The starting design is a 92-residue minibinder against CheW, a bacterial chemotaxis protein.

Target sequence: MSEKNFSSNEIQLVVFKLGREEYGIGILQVQEIKRMTDITRVPHTPEYIKGVMNLRGSVLPVIDLKKRLSLPPQDYTDDTRIIIVKVEDITVGMIVDAVSEVAAVDSDHIEPPQTVVGGIAADYLTGVGKAENRLLILLNVEAIIGIGIGADTVKAG

Starting binder sequence: GLLRYRVTIKIFLFRLKGKVFVFVIVGAIRGGKIKQKVARMLVFKGVKVPLSDGEFRSSESSEDVEVSEKDLLEELQKKLDEASEKVKKALQ

Structure prediction before any mutation:
């Protein structure tokens, strides 16, 4: 058993892959991460909506995150995971190619996104952070699931 | 003077490559804003948890605490230590 303390300026990120690139979302937004399961297709939804899944008796929508971000498709593998996120009262699954780790970044060293980063529109990004010797593209979960009005939206008013 | 904070303890468990990572995050909220946060990662090898590789679960608890502003960090650190020891006992 080992332990590590974090400074007050550090934020913890779940790091995952879409294709060859690494992305991060705040750990506080993540409820759980599961292996792929049966997803029921829902007709007449945008292509990035994979369908719905049953999570312990509750039904929730599942987003194909690569399609949401207009990234090249990839077949699912044994590494494919569903990240269950919760923002306010909304719970959504997001399919990712793999989950790499949980990392910390200094919130003061997160740079604002340019117009496009890695082929992804800035509206879906909160910024670019550096963890050790890696760059992490930080995703705006609210914008991805469709409840935000921009990358830097203030919820309370 | 004493101020009233809502103190939230969040525990995240993540299993990857034969290790279990536990993140313990303690935050104090007043007026709808996070006023202070402390966090720790614990890493265990060879422990039994109901998680497959690459799976992640979380839990949360909250309580109200009255403490002076200058003593807030020490109070959060105490709660972080207490929560961490409970995790160690539960997993070891």
């Amino acid at each position: 058993m080992s332990e590590k303390n974090f400074s007050s300026n550090e934020i913890q990120l779940v790091v995952f892959k879409l294709g060859r690139e690494e992305y991060g979302i705040g750990i506080l937004q993540v409820q759980e991460i599961k292996r792929m399961t049966d997803i029921t297709r829902v007709p007449h939804t945008p292509e990035y909506i994979k369908g719905v899944m049953n999570l312990r008796g509750s039904v929730l929508p599942v987003i194909d995150l690569k399609k949401r971000l207009s990234l090249p498709p990839q077949d699912y593998t044994d590494d494919t995971r569903i990240i269950i996120v919760k923002v306010e009262d909304i719970t959504v699954g997001m399919i990712v190619d793999a989950v790499s780790e949980v990392a910390a970044v200094d919130s003061d060293h997160i740079e604002p996104p340019q117009t496009v980063v890695g082929g992804i529109a800035a509206d879906y990004l909160t910024g670019v952070g550096k963890a050790e010797n890696r760059l992490l593209i930080l995703l705006n979960v609210e914008a991805i699931i469709g409840i935000g009005i921009g990358a830097d939206t203030v919820k309370a008013g | 003077g004493l101020l009233r904070y809502r103190v939230t303890i969040k525990i995240f468990l993540f299993r990857l490559k034969g290790k279990v990572f536990v993140f313990v995050i303690v935050g104090a909220i007043r007026g709808g804003k996070i006023k202070q946060k402390v966090a720790r990662m614990l890493v265990f090898k060879g422990v039994k948890v109901p998680l497959s590789d690459g799976e992640f679960r979380s839990s949360e608890s909250s309580e109200d605490v009255e403490v002076s502003e200058k003593d807030l960090l020490e109070e959060l650190q105490k709660k972080l230590d207490e929560a961490s020891e409970k995790v160690k006992k539960a997993l070891q």

The structures here are computational models, and every effect on binding comes from a computed score of the interface, not from an experiment.

The binder pairs with the target along two strands. In its third strand, Ala39, Met41 and Val43 form backbone hydrogen bonds with target Phe6, Lys4 and Ser2. In its fourth, Phe56 and Ser58 do the same with target Ile33 and Gln31. Binder Phe12, Phe14, Phe23 and Ile25 cover a largely hydrophobic surface that includes target Ile27, Leu28, Val99 and Val102, while Lys88 reaches from the binder's helix to target Met1 and Glu3. Each mutant alters the working design, the best binder so far.

## Met41Gln

Met41Gln, in the binder's third strand, is expected to enhance affinity. Glutamine keeps the backbone bond to target Lys4 and the contact with Phe6, though in this model it lacks methionine's packing against Lys4. Next door, binder Arg40 gains a salt bridge to target Glu3. A polar side chain may suit this charged stretch of the target better. Gln41 enters the working design.

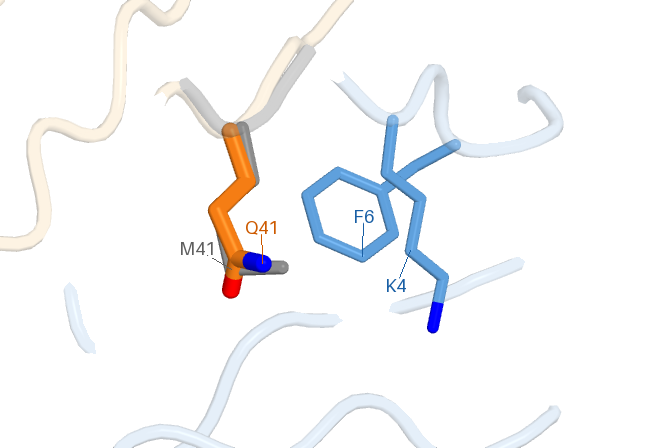
Met41Gln beside target Lys4 and Phe6, with the old side chain in gray, the new one in orange and target residues in blue. Throughout, dashed lines are the polar contacts of just the one model drawn; the discussion ignores those that don't recur across predictions.

## Phe56Met

Predicted affinity is much higher with Phe56Met, in the fourth strand. Phenylalanine lies against target Val14, Ile27, Val30, Glu32 and Ile33, whereas methionine concentrates on Ile27 and Ile33 and retains the backbone bond to Ile33. The narrower contact does not itself explain the gain, but a flexible hydrophobic chain may fit beside the paired strands more easily than a rigid ring. Met56 is carried forward.

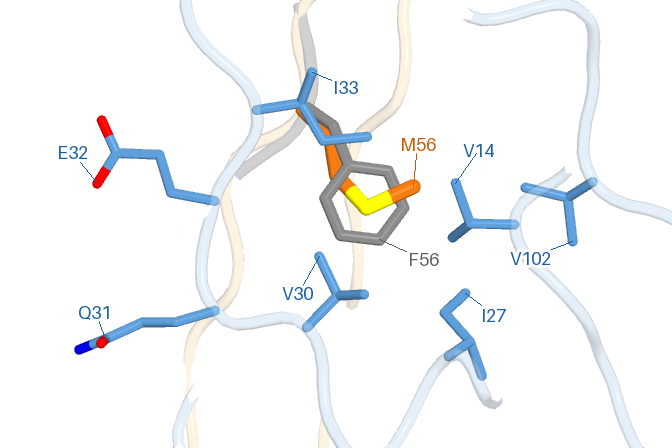
Phe56Met among target Val14, Ile27, Val30, Glu32 and Ile33.

## Phe12Ile and Phe23Tyr

Combining Phe12Ile in the first strand with Phe23Tyr in the second weakens the modelled interaction. Isoleucine still touches target Ile27 but no longer reaches Leu28. Tyrosine keeps the contacts with target Phe6, Ile27 and Val102, bringing a hydroxyl into hydrophobic surroundings. Either change could be costly, despite a new hydrogen bond from binder Lys10 to the backbone of target Val30. Neither is kept.

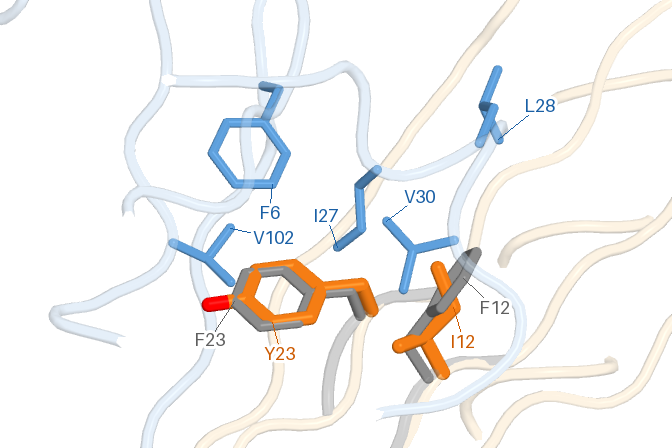
Phe12Ile and Phe23Tyr with target Phe6, Ile27, Leu28, Val30 and Val102.

## Ser52Asp

The loop substitution Ser52Asp leaves predicted affinity about the same. Serine already rests against target Arg35, and aspartate adds a salt bridge to it. The attraction may only just repay the cost of taking water away from two charged groups. The working design retains Ser52.

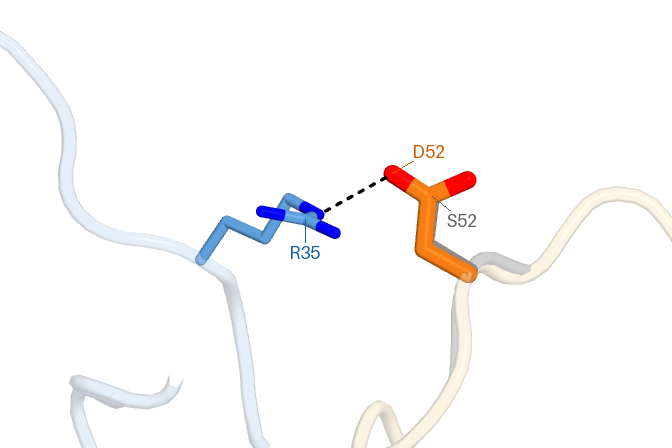
Ser52Asp next to target Arg35.

## Leu16Asn and Gly54Ile

Leu16Asn in the first strand and Gly54Ile in the fourth are together expected to reduce affinity sharply. Asparagine, like leucine, only grazes the target near Ser100. Isoleucine presses against target Glu32, and its neighbours rearrange: binder Ser52 loses target Arg35, binder Asp53 loses its hydrogen bond to target Arg81, and binder Glu55 trades packing against target Lys34 for a salt bridge to Arg81. This suggests there is little room for bulk at binder position 54, although the substitutions are not tested apart. Both are dropped.

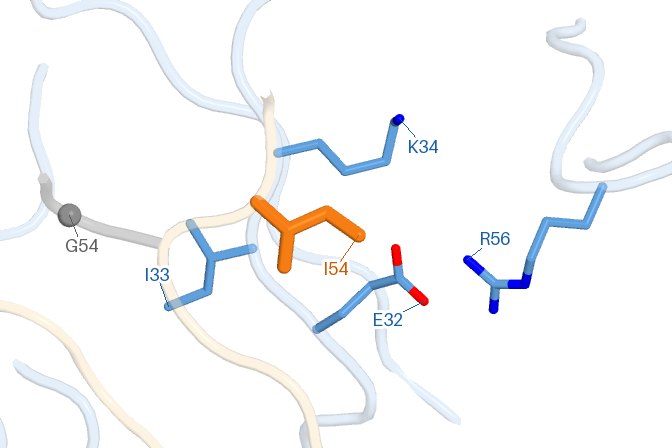
Gly54Ile near target Glu32, Ile33, Lys34 and Arg56, with the old binder overlaid on the new pose.

## Arg40Phe and Gly54Asp

The pair Arg40Phe and Gly54Asp is predicted to be severely damaging. In the working design, Arg40 bonds with target Glu3 and Asn5, and Gly54 lightly brushes target Ile33, Arg81 and Val99. The mutant cannot be placed reliably on the target, so its contacts offer no explanation. Replacing the glycine is again a possible cause, but the new ring may contribute too. The working design is unchanged.

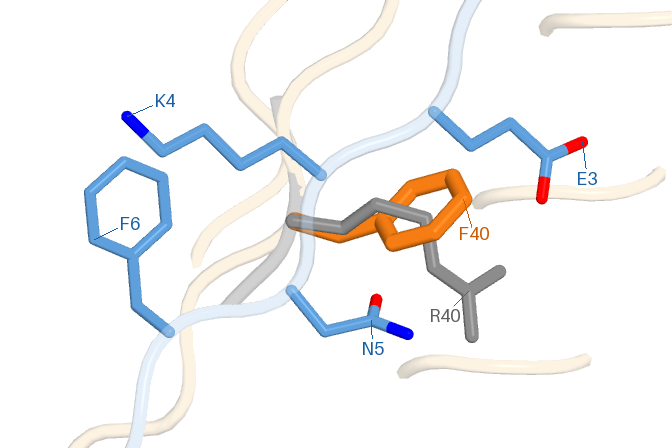
Arg40Phe with target Glu3, Lys4, Asn5 and Phe6.

## Phe12His and Leu16Lys

With Phe12His and Leu16Lys, both in the first strand, the modelled interaction gets stronger. Histidine gives up target Leu28, stays against Ile27 and hydrogen-bonds to the backbone of Ile27 and Val30. Where leucine made only glancing contact, lysine lies along target Ser100 and bonds to the backbone of Val99. Both new side chains thus give partners to polar backbone groups, a plausible source of the gain, though this mutant cannot divide the credit. Both join the working design.

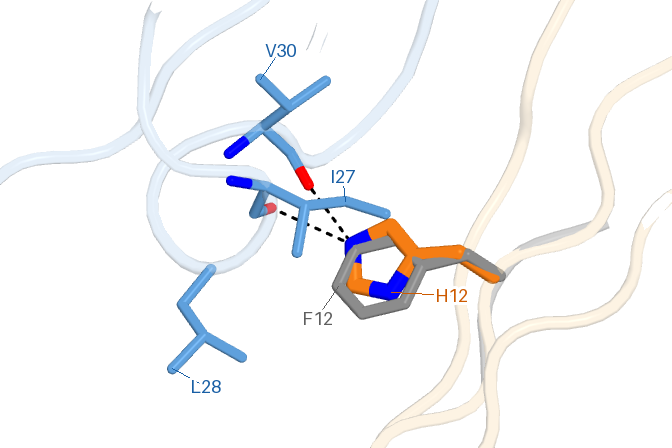
Phe12His beside target Ile27, Leu28 and Val30.

## Lys88Asn

Lys88Asn, in the binder's helix, is predicted to be tolerated, with no clear gain or loss. The shorter, neutral asparagine loses the salt bridge to target Glu3 and scarcely reaches Met1. Those contacts appear dispensable, perhaps because binder Arg40 still engages Glu3 and now packs against it as well. Lys88 stays.

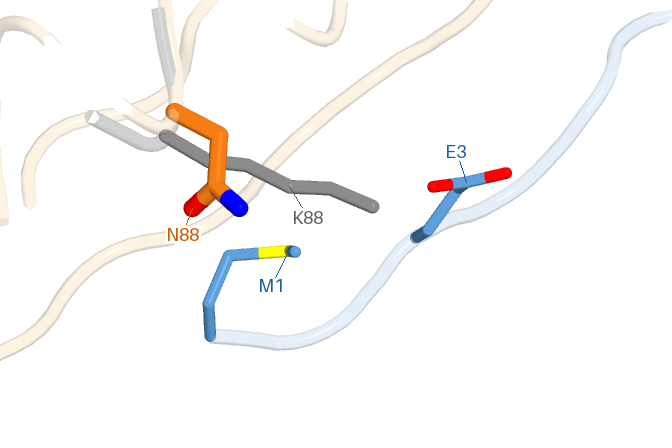
Lys88Asn with target Met1 and Glu3.

## Arg40Ile

Predicted affinity hardly moves with Arg40Ile, in the third strand. Arginine's salt bridge to target Glu3 and hydrogen bond to Asn5 give way to simple packing against the same residues, and binder Lys10 gains a bond to the backbone of target Leu28. A positive charge seems unnecessary at this position. The substitution is not adopted.

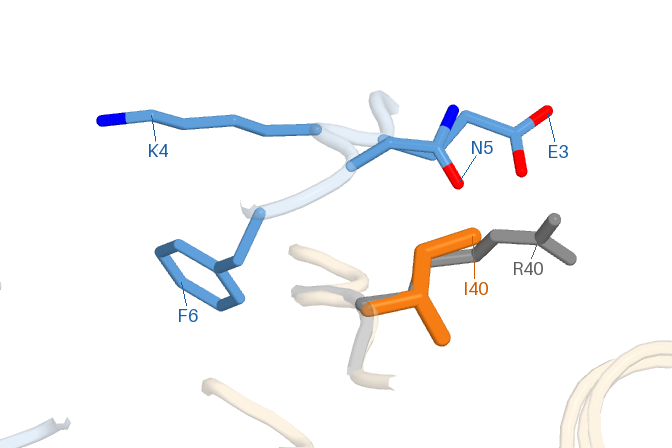
Arg40Ile alongside target Glu3, Lys4, Asn5 and Phe6.

## Ile9Thr and His12Phe

Ile9Thr with His12Phe, both in the first strand, leaves the modelled interaction about as strong as before. Binder position 9 has no consistent contact with the target in either form. The restored phenylalanine exchanges histidine's hydrogen bonds for renewed packing against target Leu28. Either ring therefore seems to serve, which points to binder Lys16 as the likelier source of the earlier gain, provided Ile9Thr is itself neutral. The working design keeps Ile9 and His12.

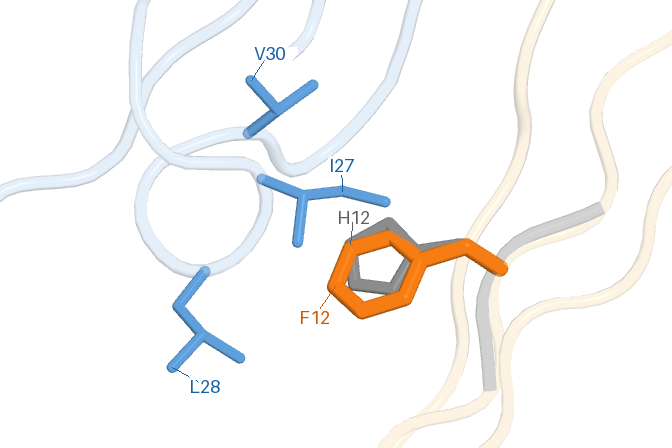
His12Phe beside target Ile27, Leu28 and Val30.

## Gln41Tyr and Lys88Trp

Predicted affinity is much lower when Gln41Tyr accompanies Lys88Trp. Tyrosine preserves glutamine's contacts with target Lys4 and Phe6, while tryptophan touches target Met1 but cannot form the salt bridge to Glu3. Farther away, binder Lys16 and Met56 lose their packing against target Ser100 and Val14, respectively. Since Lys88Asn sheds the same salt bridge harmlessly, a likelier explanation is that one or both bulky rings shift how the binder sits. Neither is retained.

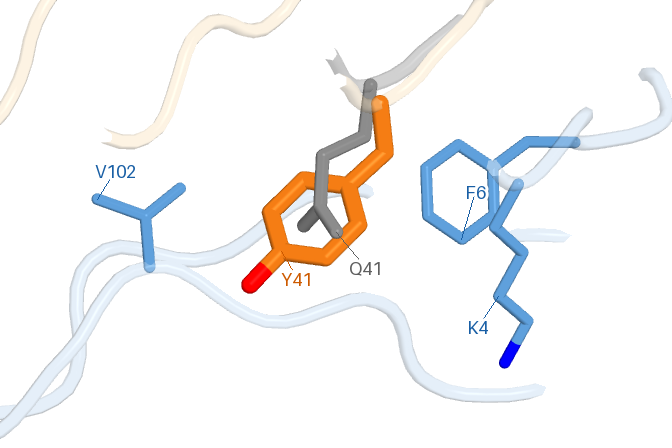
Gln41Tyr with target Lys4, Phe6 and Val102.

## Phe14Leu

Phe14Leu, in the first strand, is expected to have little effect on affinity. The ring spans target Val99, Glu101 and Val102, whereas leucine reaches only Glu101. Binder Met56 also loses contact with target Ile27, while binder Lys37 gains a hydrogen bond to target Gln12. The contacts do not make clear why the lost packing costs so little. Phe14 remains in the working design.

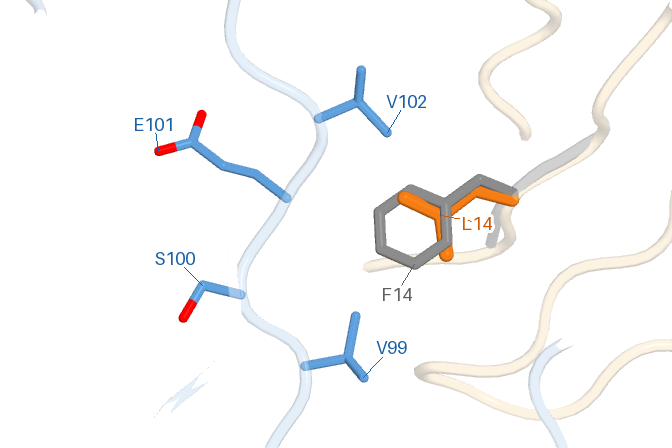
Phe14Leu with target Val99, Ser100, Glu101 and Val102.

## Val43Ala

The third-strand substitution Val43Ala is predicted to be neutral. Valine and alanine form the same backbone hydrogen bond with target Ser2, so this position probably contributes through strand pairing, with little help from its side chain. The binder keeps Val43.

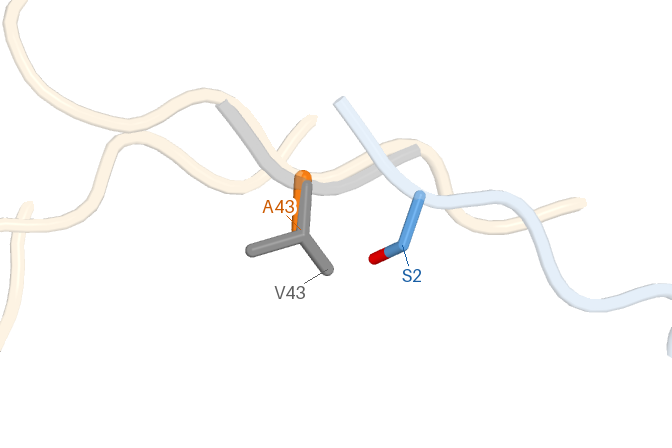
Val43Ala next to target Ser2.

## Arg57Pro

The modelled interaction gets far weaker with Arg57Pro, in the fourth strand. Arginine only skims target Gln31 and Glu32, and proline skims Glu32, so little direct contact is lost. However, the position lies between binder Met56 and Ser58, which both pair with the target backbone. Proline restricts backbone geometry and lacks an amide hydrogen, so it may distort the sheet. In keeping with that, binder His12, Phe14 and Lys16 lose, respectively, a hydrogen bond to target Ile27 and packing against Val102 and Ser100. The mutant is set aside.

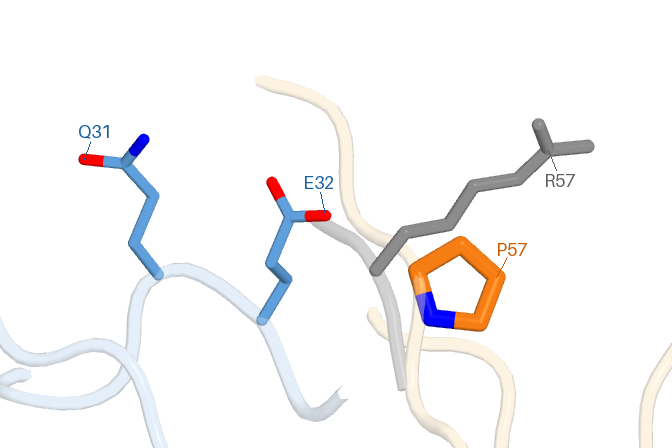
Arg57Pro beside target Gln31 and Glu32.

## His12Ile and Arg40Glu

Together, His12Ile and Arg40Glu are expected to reduce affinity. Isoleucine touches target Ile27 but offers neither histidine's hydrogen bonds nor phenylalanine's reach to Leu28. Glutamate puts a negative charge close to target Glu3, replacing a salt bridge with likely repulsion. Either could explain the decline, which new bonds from binder Lys10 to the backbone of target Leu28 and Val30 do not offset. His12 and Arg40 stay in the working design.

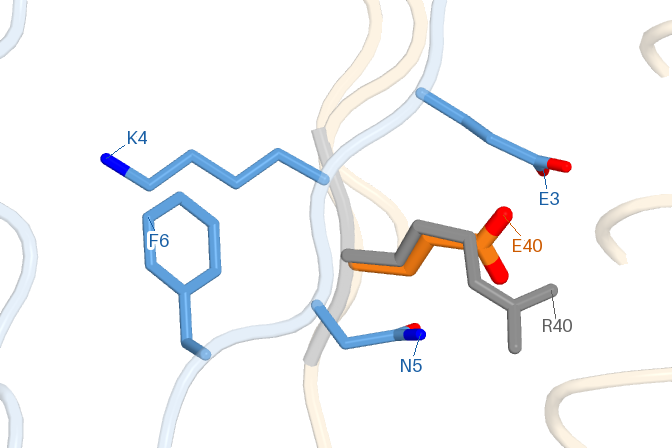
Arg40Glu with target Glu3, Lys4, Asn5 and Phe6.

## Arg40Leu

Arg40Leu makes no appreciable difference to predicted affinity. Leucine rests against target Asn5 and forgoes arginine's polar bonds, while binder Lys10 again bonds to the backbone of target Leu28. As with isoleucine, a medium-sized aliphatic chain appears adequate here. It is not carried forward.

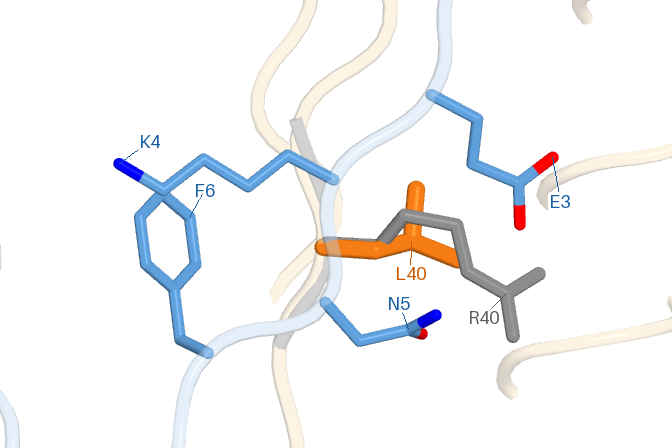
Arg40Leu alongside target Glu3, Lys4, Asn5 and Phe6.

## Ser52Glu

With Ser52Glu in the loop, the modelled interaction holds at about the same strength. Glutamate keeps serine's contact with target Arg35 and adds a salt bridge, just as aspartate does. Acids of two lengths giving the same result suggest that this charge pair is worth little overall. The binder retains Ser52.

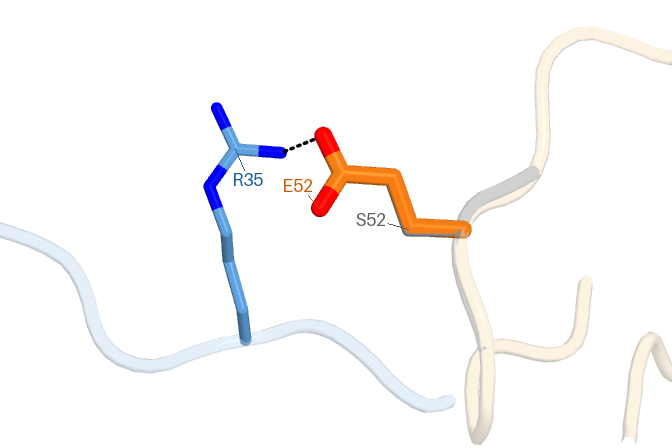
Ser52Glu next to target Arg35.

## Ala39Ser and Gln41Glu

Ala39Ser and Gln41Glu, both in the third strand, are predicted to be tolerated without benefit. The backbone bonds to target Phe6 and Lys4 persist. Serine trades alanine's packing against Phe6 for a hydrogen bond to target Gln12, and glutamate stays against Phe6 but no longer packs against Lys4. The intact strand pairing may be why so little changes. Neither substitution is adopted.

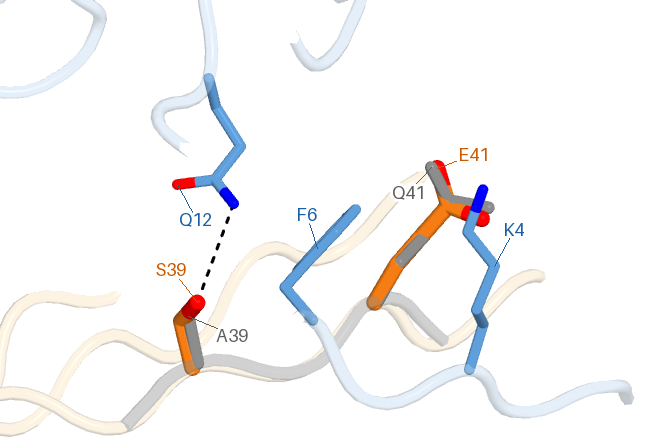
Ala39Ser and Gln41Glu with target Lys4, Phe6 and Gln12.

## The resulting design

The best design overall carries Phe12His, Leu16Lys, Met41Gln and Phe56Met. Its predicted affinity is much higher than that of the starting design, and its interface is modelled with confidence.

Final binder sequence: GLLRYRVTIKIHLFRKKGKVFVFVIVGAIRGGKIKQKVARQLVFKGVKVPLSDGEMRSSESSEDVEVSEKDLLEELQKKLDEASEKVKKALQ

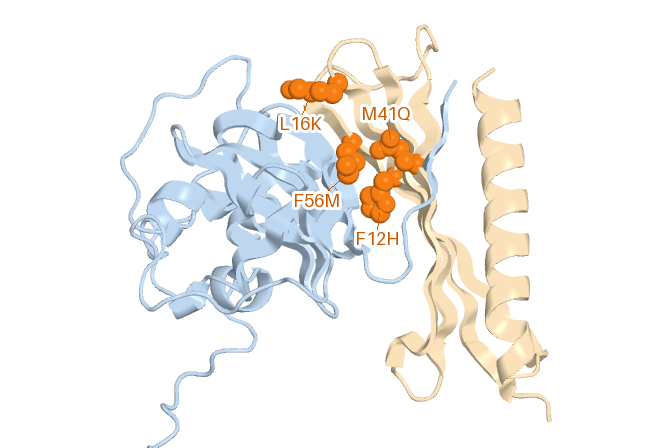
The whole final complex, with CheW in pale blue, the binder in pale orange and the side chains that differ from the start as orange spheres.

## What CheW wants from a binder

The predictions favor a binder that pairs with two target segments: binder positions 39, 41 and 43 along target Ser2 to Phe6, and binder positions 56 and 58 along target Gln31 to Ile33. The clearest side-chain preferences are methionine over phenylalanine at 56, against target Ile27 and Ile33, and glutamine over methionine at 41, where glutamate also appears acceptable.

On the binder's first strand, they favor lysine at 16, reaching the backbone of target Val99, alongside histidine or phenylalanine at 12. Binder Phe14, Phe23 and Ile25 supply hydrophobic cover, with leucine also serving at 14. There is latitude for isoleucine or leucine at 40, alanine at 43 and asparagine at 88, while an added salt bridge from 52 brings no predicted gain.

The predictions argue most directly against proline at binder position 57. The other cautions come from paired substitutions and are individually less certain: replacing binder Gly54, or introducing isoleucine at 12, tyrosine at 23, an acid at 40 beside target Glu3, or aromatic rings at 40, 41 or 88.